# Nanobody design against a DUF2187 domain-containing protein

The target is a DUF2187 domain-containing protein from Secundilactobacillus.

Target sequence: MGEMSEIGAGRLVRCQHAQMRKSFIGRVHRVFGNRLVVEVMNFHFHDRRVVEQNQYKMVVEANDAKAMPIISCQQRKG

Starting nanobody, numbered sequentially along the chain: QVQLVESGGGLVRPGGSLRLSCAASGSILSLYTVGWYRQAPGKQRELVARIFIGGSIVYADSVKGRFTISRDNAKNAVYLQMNSLKPEDTAVYYCNALRFGEIIYAYWGQGTQVTVSS

All structures and all effects on binding described here come from computation, not experiment.

## CDR3 and the target's strand edge

Design 1 mutates the nanobody with Ile104→Asn. The isoleucine packs against target Leu12, Met68 and Ile70, while its backbone hydrogen-bonds to those of Pro69 and Ile71. In the prediction, the mutation seems to hurt binding badly. No reliable pose emerges, probably because a polar amide cannot fill this nonpolar site as isoleucine does. The starting nanobody remains the incumbent, the best design so far.

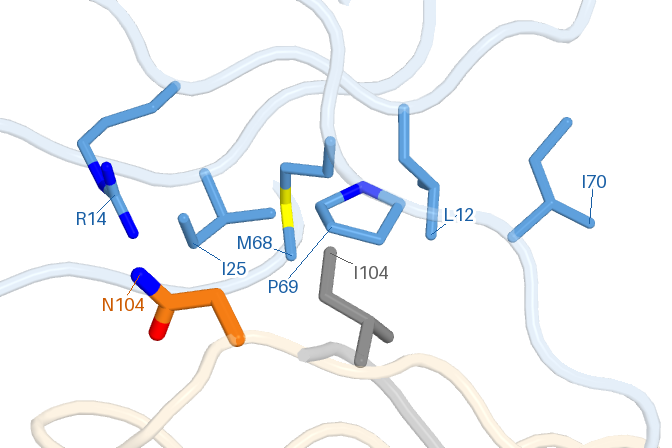
Ile104→Asn, with the old side chain in gray, the new in orange, and target residues including Leu12, Met68 and Ile70 in blue. In every panel, a dashed line is a polar contact in that particular model; a bond that most other predictions lack is treated as absent in the text.

Design 2 introduces Gly101→Tyr, where the glycine only grazes target Met68. Predicted binding goes down, and the mutation is dropped. The ring merely brushes target Arg14 and Met68, so the loop may lose glycine's flexibility for little return.

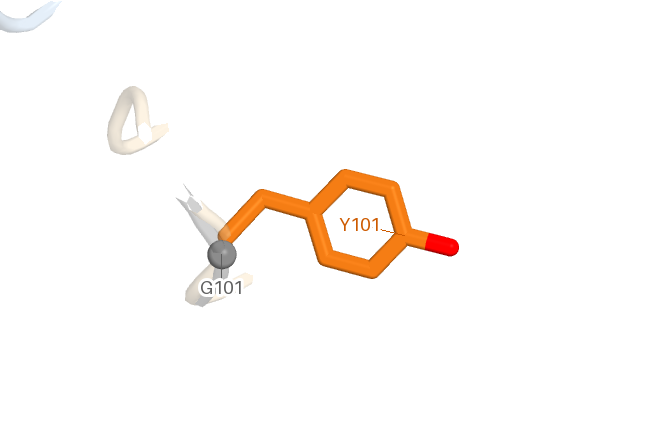
Gly101→Tyr, with no target residue near enough to draw.

Design 3, Tyr105→Leu, replaces a ring resting on target Ile71. The modelled binder holds the target less firmly than the incumbent does. Leucine hardly reaches Ile71, suggesting that this contact needs a broader side chain.

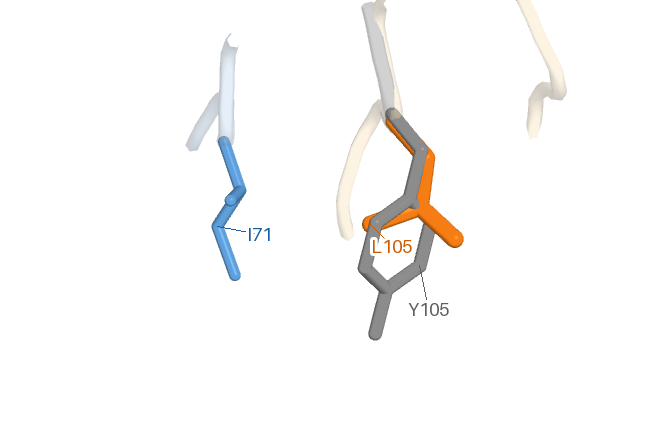
Tyr105→Leu beside target Ile71.

Design 4 makes Ala106→Lys. The alanine lies against target Ile70 and Ser72 and pairs its backbone with Ile71 and Cys73. Computed affinity turns out far lower, and lysine is discarded. The complex cannot be placed with confidence; a positive charge may be unwelcome here.

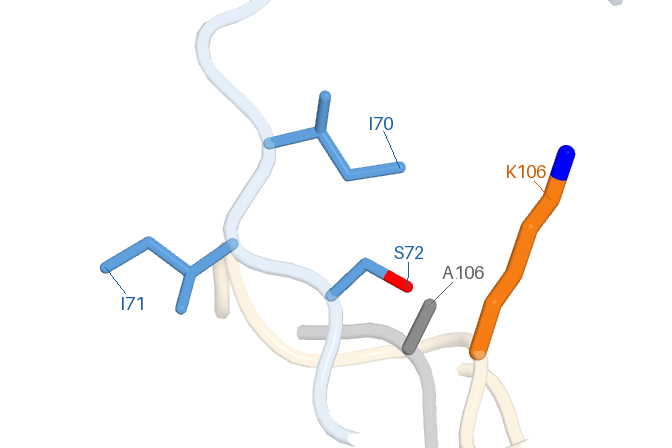
Ala106→Lys laid onto the earlier design's pose, with target Ile70, Ile71 and Ser72.

Design 5 tries Gly101→Pro at the glycine that skims target Met68. This binder is predicted to grip far worse than the incumbent, and it finds no dependable pose. Proline restricts the backbone more than tyrosine does, so both results suggest that the loop needs freedom at this point.

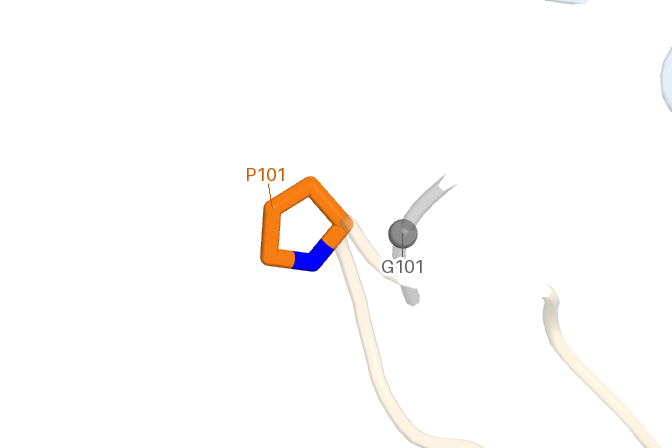
Gly101→Pro laid onto the earlier design's pose, with no target residue close enough to show.

Design 6, Ile104→Leu, revisits the side chain lodged among target Leu12, Met68 and Ile70. The mutation is expected to lower binding sharply, so isoleucine stays. Again the pose is uncertain. Since leucine is an equally nonpolar isomer, shape probably matters too, and isoleucine's β-branch may favor the extended backbone that pairs with the target.

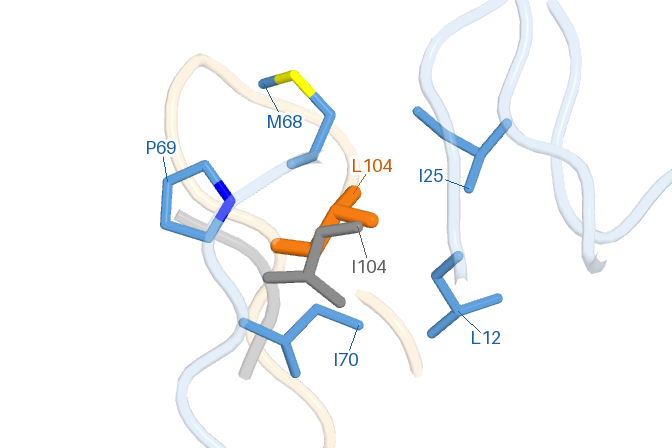
Ile104→Leu with target Leu12, Ile25, Met68, Pro69 and Ile70.

## The surface around target Met41

Design 7 brings Phe52→Leu to CDR2, where the ring contacts target Val40, Met41, Phe43 and Tyr56. In the model, this seems to help binding. Leucine gives up Val40 but keeps the rest. The smaller side chain may settle more easily into this hydrophobic patch, although the contacts alone do not explain the gain. This design becomes the incumbent, and later designs carry Leu52.

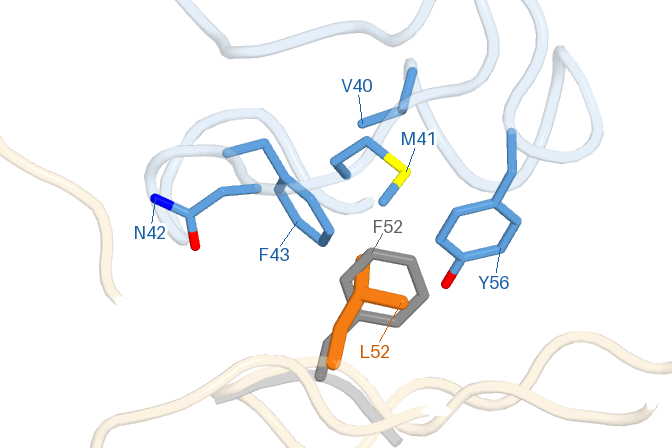
Phe52→Leu with target Val40, Met41, Phe43 and Tyr56.

Design 8, Phe100→Ser, removes a CDR3 ring that sits against target Ile25, Met41 and Asn42. Predicted binding falls steeply, and the mutation is set aside. Serine makes no lasting contact and the nanobody docks differently, which suggests that the ring anchors its orientation.

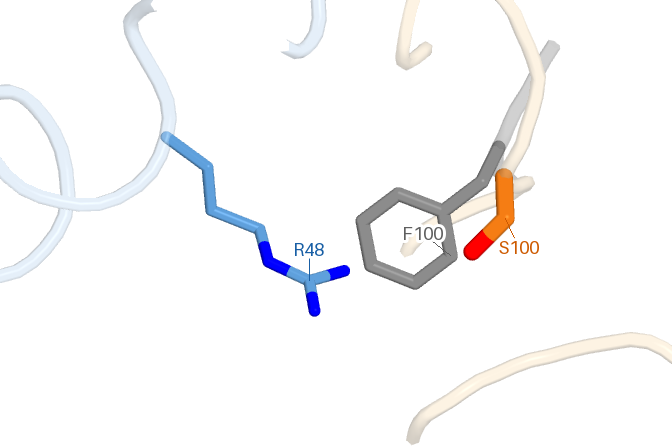
Phe100→Ser, with the old binder laid onto the new pose and target Arg48 drawn.

## Around target Pro69 and Ile71

Design 9 makes Ile103→Leu, where isoleucine spans target Pro69 and Ile71. The modelled hold is much weaker than the incumbent's. Leucine keeps Pro69 but loses Ile71, probably because its branch lies farther from the backbone.

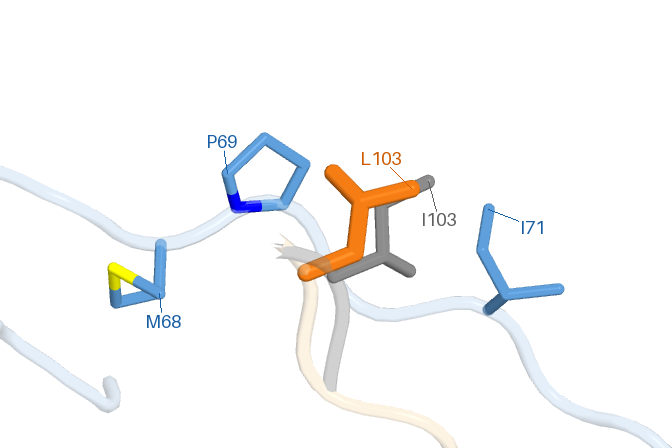
Ile103→Leu with target Met68, Pro69 and Ile71.

Design 10 tests Ile104→Thr against the same target cluster of Leu12, Met68 and Ile70. Computed affinity comes out far below the incumbent's, with no trustworthy pose. Threonine is β-branched but smaller and polar. Alongside asparagine and leucine, it implies that the site needs isoleucine's shape and nonpolar bulk together.

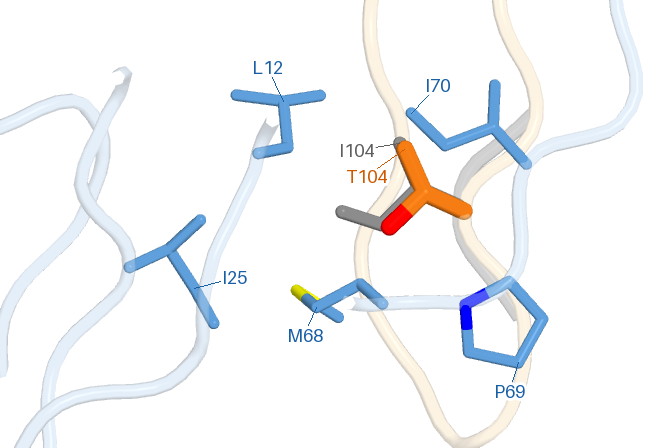
Ile104→Thr with target residues including Leu12, Met68 and Ile70.

Design 11, Ile103→Arg, again alters the residue covering target Pro69 and Ile71. The predicted grip is worse, and the incumbent stands. Arginine retains both contacts, which may be why it costs less than leucine, but its flexible, charged chain is probably a poorer match for this nonpolar surface.

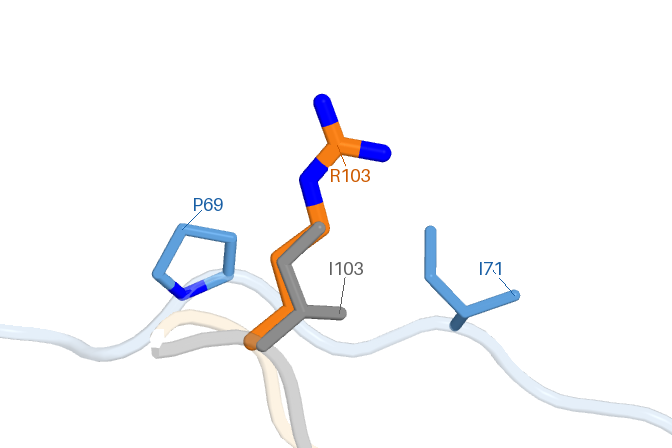
Ile103→Arg beside target Pro69 and Ile71.

## Peripheral and neighboring contacts

Design 12 introduces Ile53→Leu in CDR2, at a residue in only faint contact with target Asn42. The mutation is expected to reduce binding greatly and is not kept. Leucine touches Asn42 just as lightly, but the hydrogen bond from binder Thr33 to the backbone of target Met41 disappears. Ile53 may therefore help position the adjacent loop.

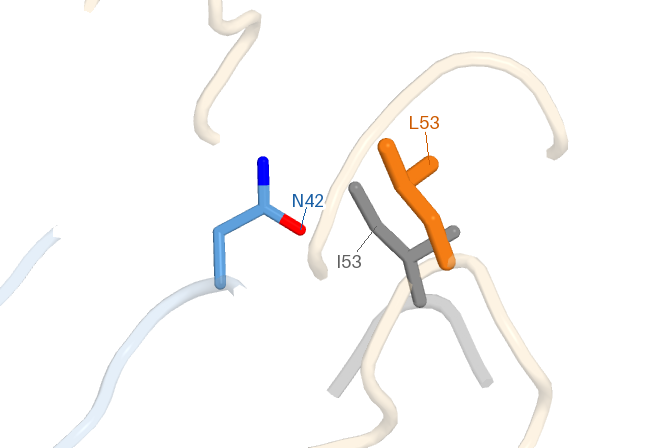
Ile53→Leu near target Asn42.

Design 13, Tyr107→Met, replaces a CDR3 ring packed against target Cys73. By computation, it seems to hurt binding severely, so tyrosine stays. Methionine scarcely meets Cys73, and new packing between binder Leu98 and target Leu12 does not compensate. A rigid, flat ring probably covers this spot better.

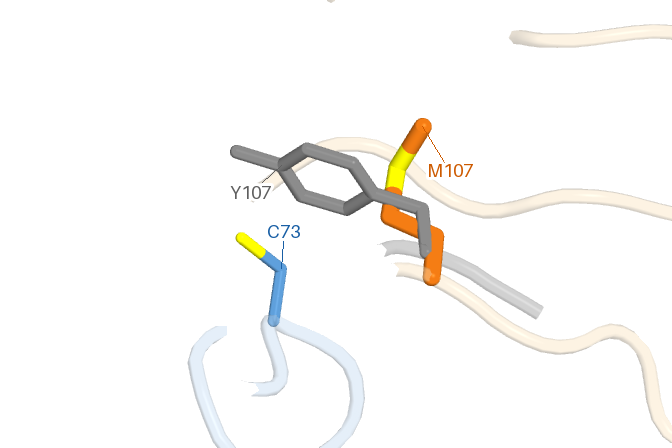
Tyr107→Met beside target Cys73.

Design 14 makes Leu98→Ala in CDR3, where leucine lightly touches target Arg27 and Met41. Predicted binding drops far below the incumbent's, and no convincing pose is found. Such faint contacts hardly explain the loss; the leucine may support the loop's shape.

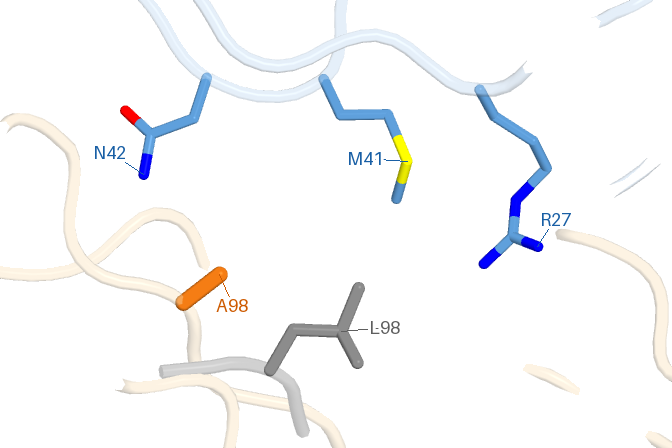
Leu98→Ala with target Arg27, Met41 and Asn42.

Design 15, Thr33→His, changes the CDR1 residue that hydrogen-bonds to the backbone of target Met41. The modelled binder holds on much less firmly, and the mutation is abandoned. Histidine has no stable target contact and the pose changes, probably because the bulkier ring cannot reproduce the short hydroxyl's bond.

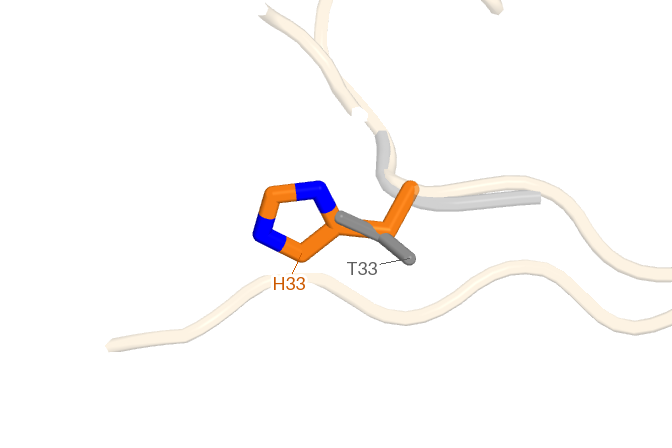
Thr33→His, with the old binder laid onto the new pose and no target residue near enough to draw.

## Along and beside the paired strand

Design 16 applies Tyr105→Ala to the ring lying on target Ile71. Computed affinity is far lower than the incumbent's, and the pose becomes unreliable. Alanine costs more than leucine did, consistent with a need for a large surface over Ile71.

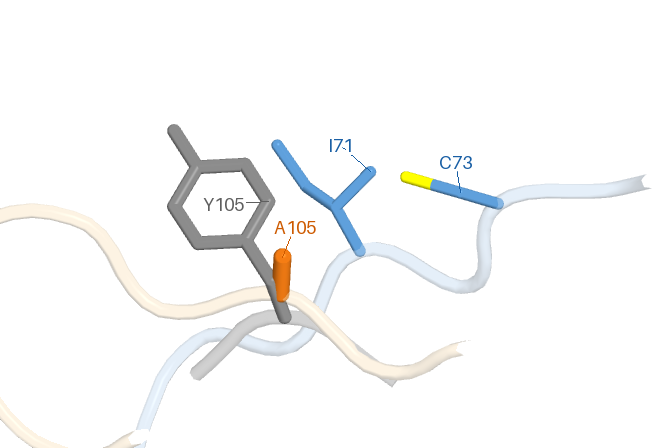
Tyr105→Ala laid onto the earlier design's pose, with target Ile71 and Cys73.

Design 17 introduces Ala106→Glu. In the incumbent, the alanine packs on target Ile70 and pairs its backbone with Ile71 and Cys73. This binder is predicted to grip the target better. Glutamate preserves those contacts, forms a salt bridge with target Arg27, and both packs against and hydrogen-bonds to Ser72. Binder Leu98 also comes to rest on target Leu12. Charge complementarity with Arg27 would explain both this gain and the loss with lysine. The design becomes the incumbent, carrying Leu52 and Glu106.

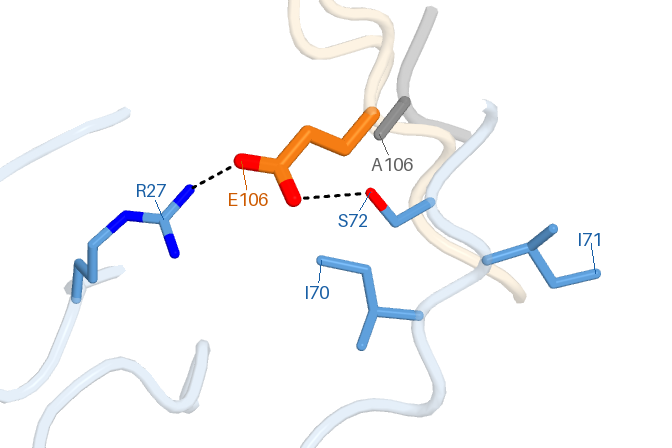
Ala106→Glu with target Arg27, Ile70, Ile71 and Ser72.

Design 18, Ile103→Val, shortens the side chain bridging target Pro69 and Ile71. The mutation is expected to lower binding and is not retained. Valine keeps both contacts, but binder Glu106 no longer packs on target Ser72. Taken with leucine and arginine, this suggests that isoleucine's particular length and branching seat the strand best.

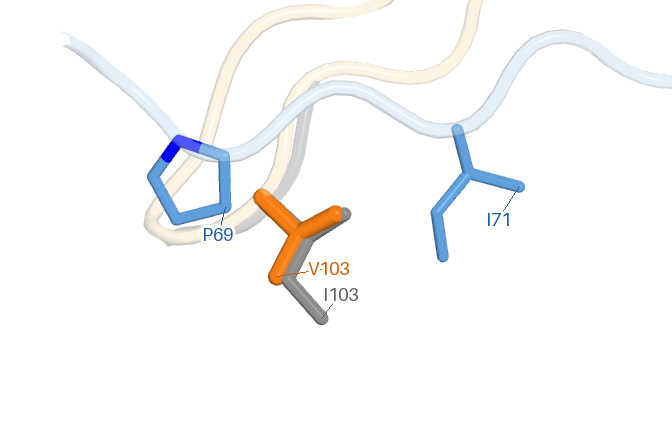
Ile103→Val beside target Pro69 and Ile71.

Design 19 makes Leu98→Gly, removing the side chain that now meets target Leu12. In the prediction, this seems to damage binding heavily. Glycine makes no persistent contact and the pose shifts, separating binder Thr33 and Leu52 from target Met41 and breaking the hydrogen bond from binder Ser56 to target Tyr56. As with alanine, the likely cause is lost bulk that helps align the binding loops.

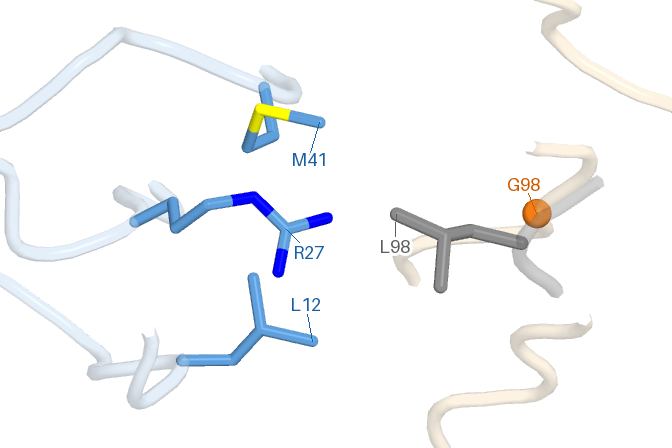
Leu98→Gly with target Leu12, Arg27 and Met41.

## What the target asks of a binder

The best design overall is design 17, which combines Phe52→Leu and Ala106→Glu. It has a confidently modelled interface and is predicted to bind better than the starting nanobody.

Final sequence: QVQLVESGGGLVRPGGSLRLSCAASGSILSLYTVGWYRQAPGKQRELVARILIGGSIVYADSVKGRFTISRDNAKNAVYLQMNSLKPEDTAVYYCNALRFGEIIYEYWGQGTQVTVSS

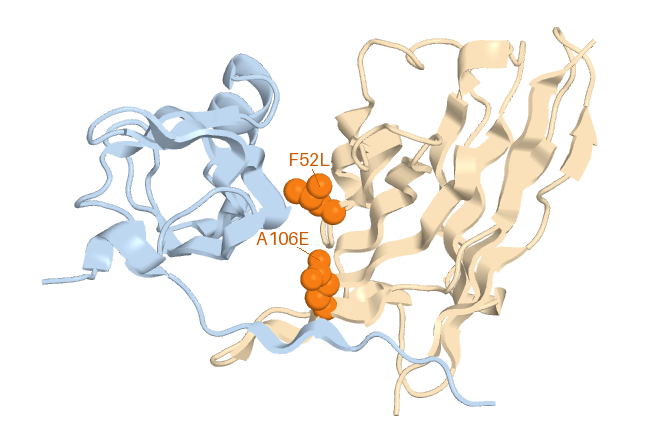
The final complex, with the target in pale blue, the binder in pale orange, and the side chains that differ from the start as orange spheres.

The predictions favor an extended CDR3 whose backbone, at binder positions 104, 106 and 108, pairs with target Pro69, Ile71 and Cys73. Along it they prefer isoleucine at 103 and 104, tyrosine at 105 and 107 to cover target Ile71 and Cys73, and glutamate at 106 facing target Arg27. Earlier in the loop, they favor the nonpolar bulk of Leu98 and Phe100 and the flexibility of Gly101.

Around target Met41, Phe43 and Tyr56, the models favor leucine over phenylalanine at binder position 52, with Thr33 supplying a small hydrogen-bonding side chain and Ile53 left in place. Binder Arg50 forms a salt bridge with target Glu39, and binder Ser56 and Val58 meet target Tyr56, although these positions remain untested.

The predictions argue against lysine at 106, tyrosine or proline at 101, histidine at 33, and small or polar replacements for the hydrophobic anchors. Even conservative exchanges call for caution, since replacing isoleucine with leucine at 53, 103 or 104 brings a large predicted loss of binding.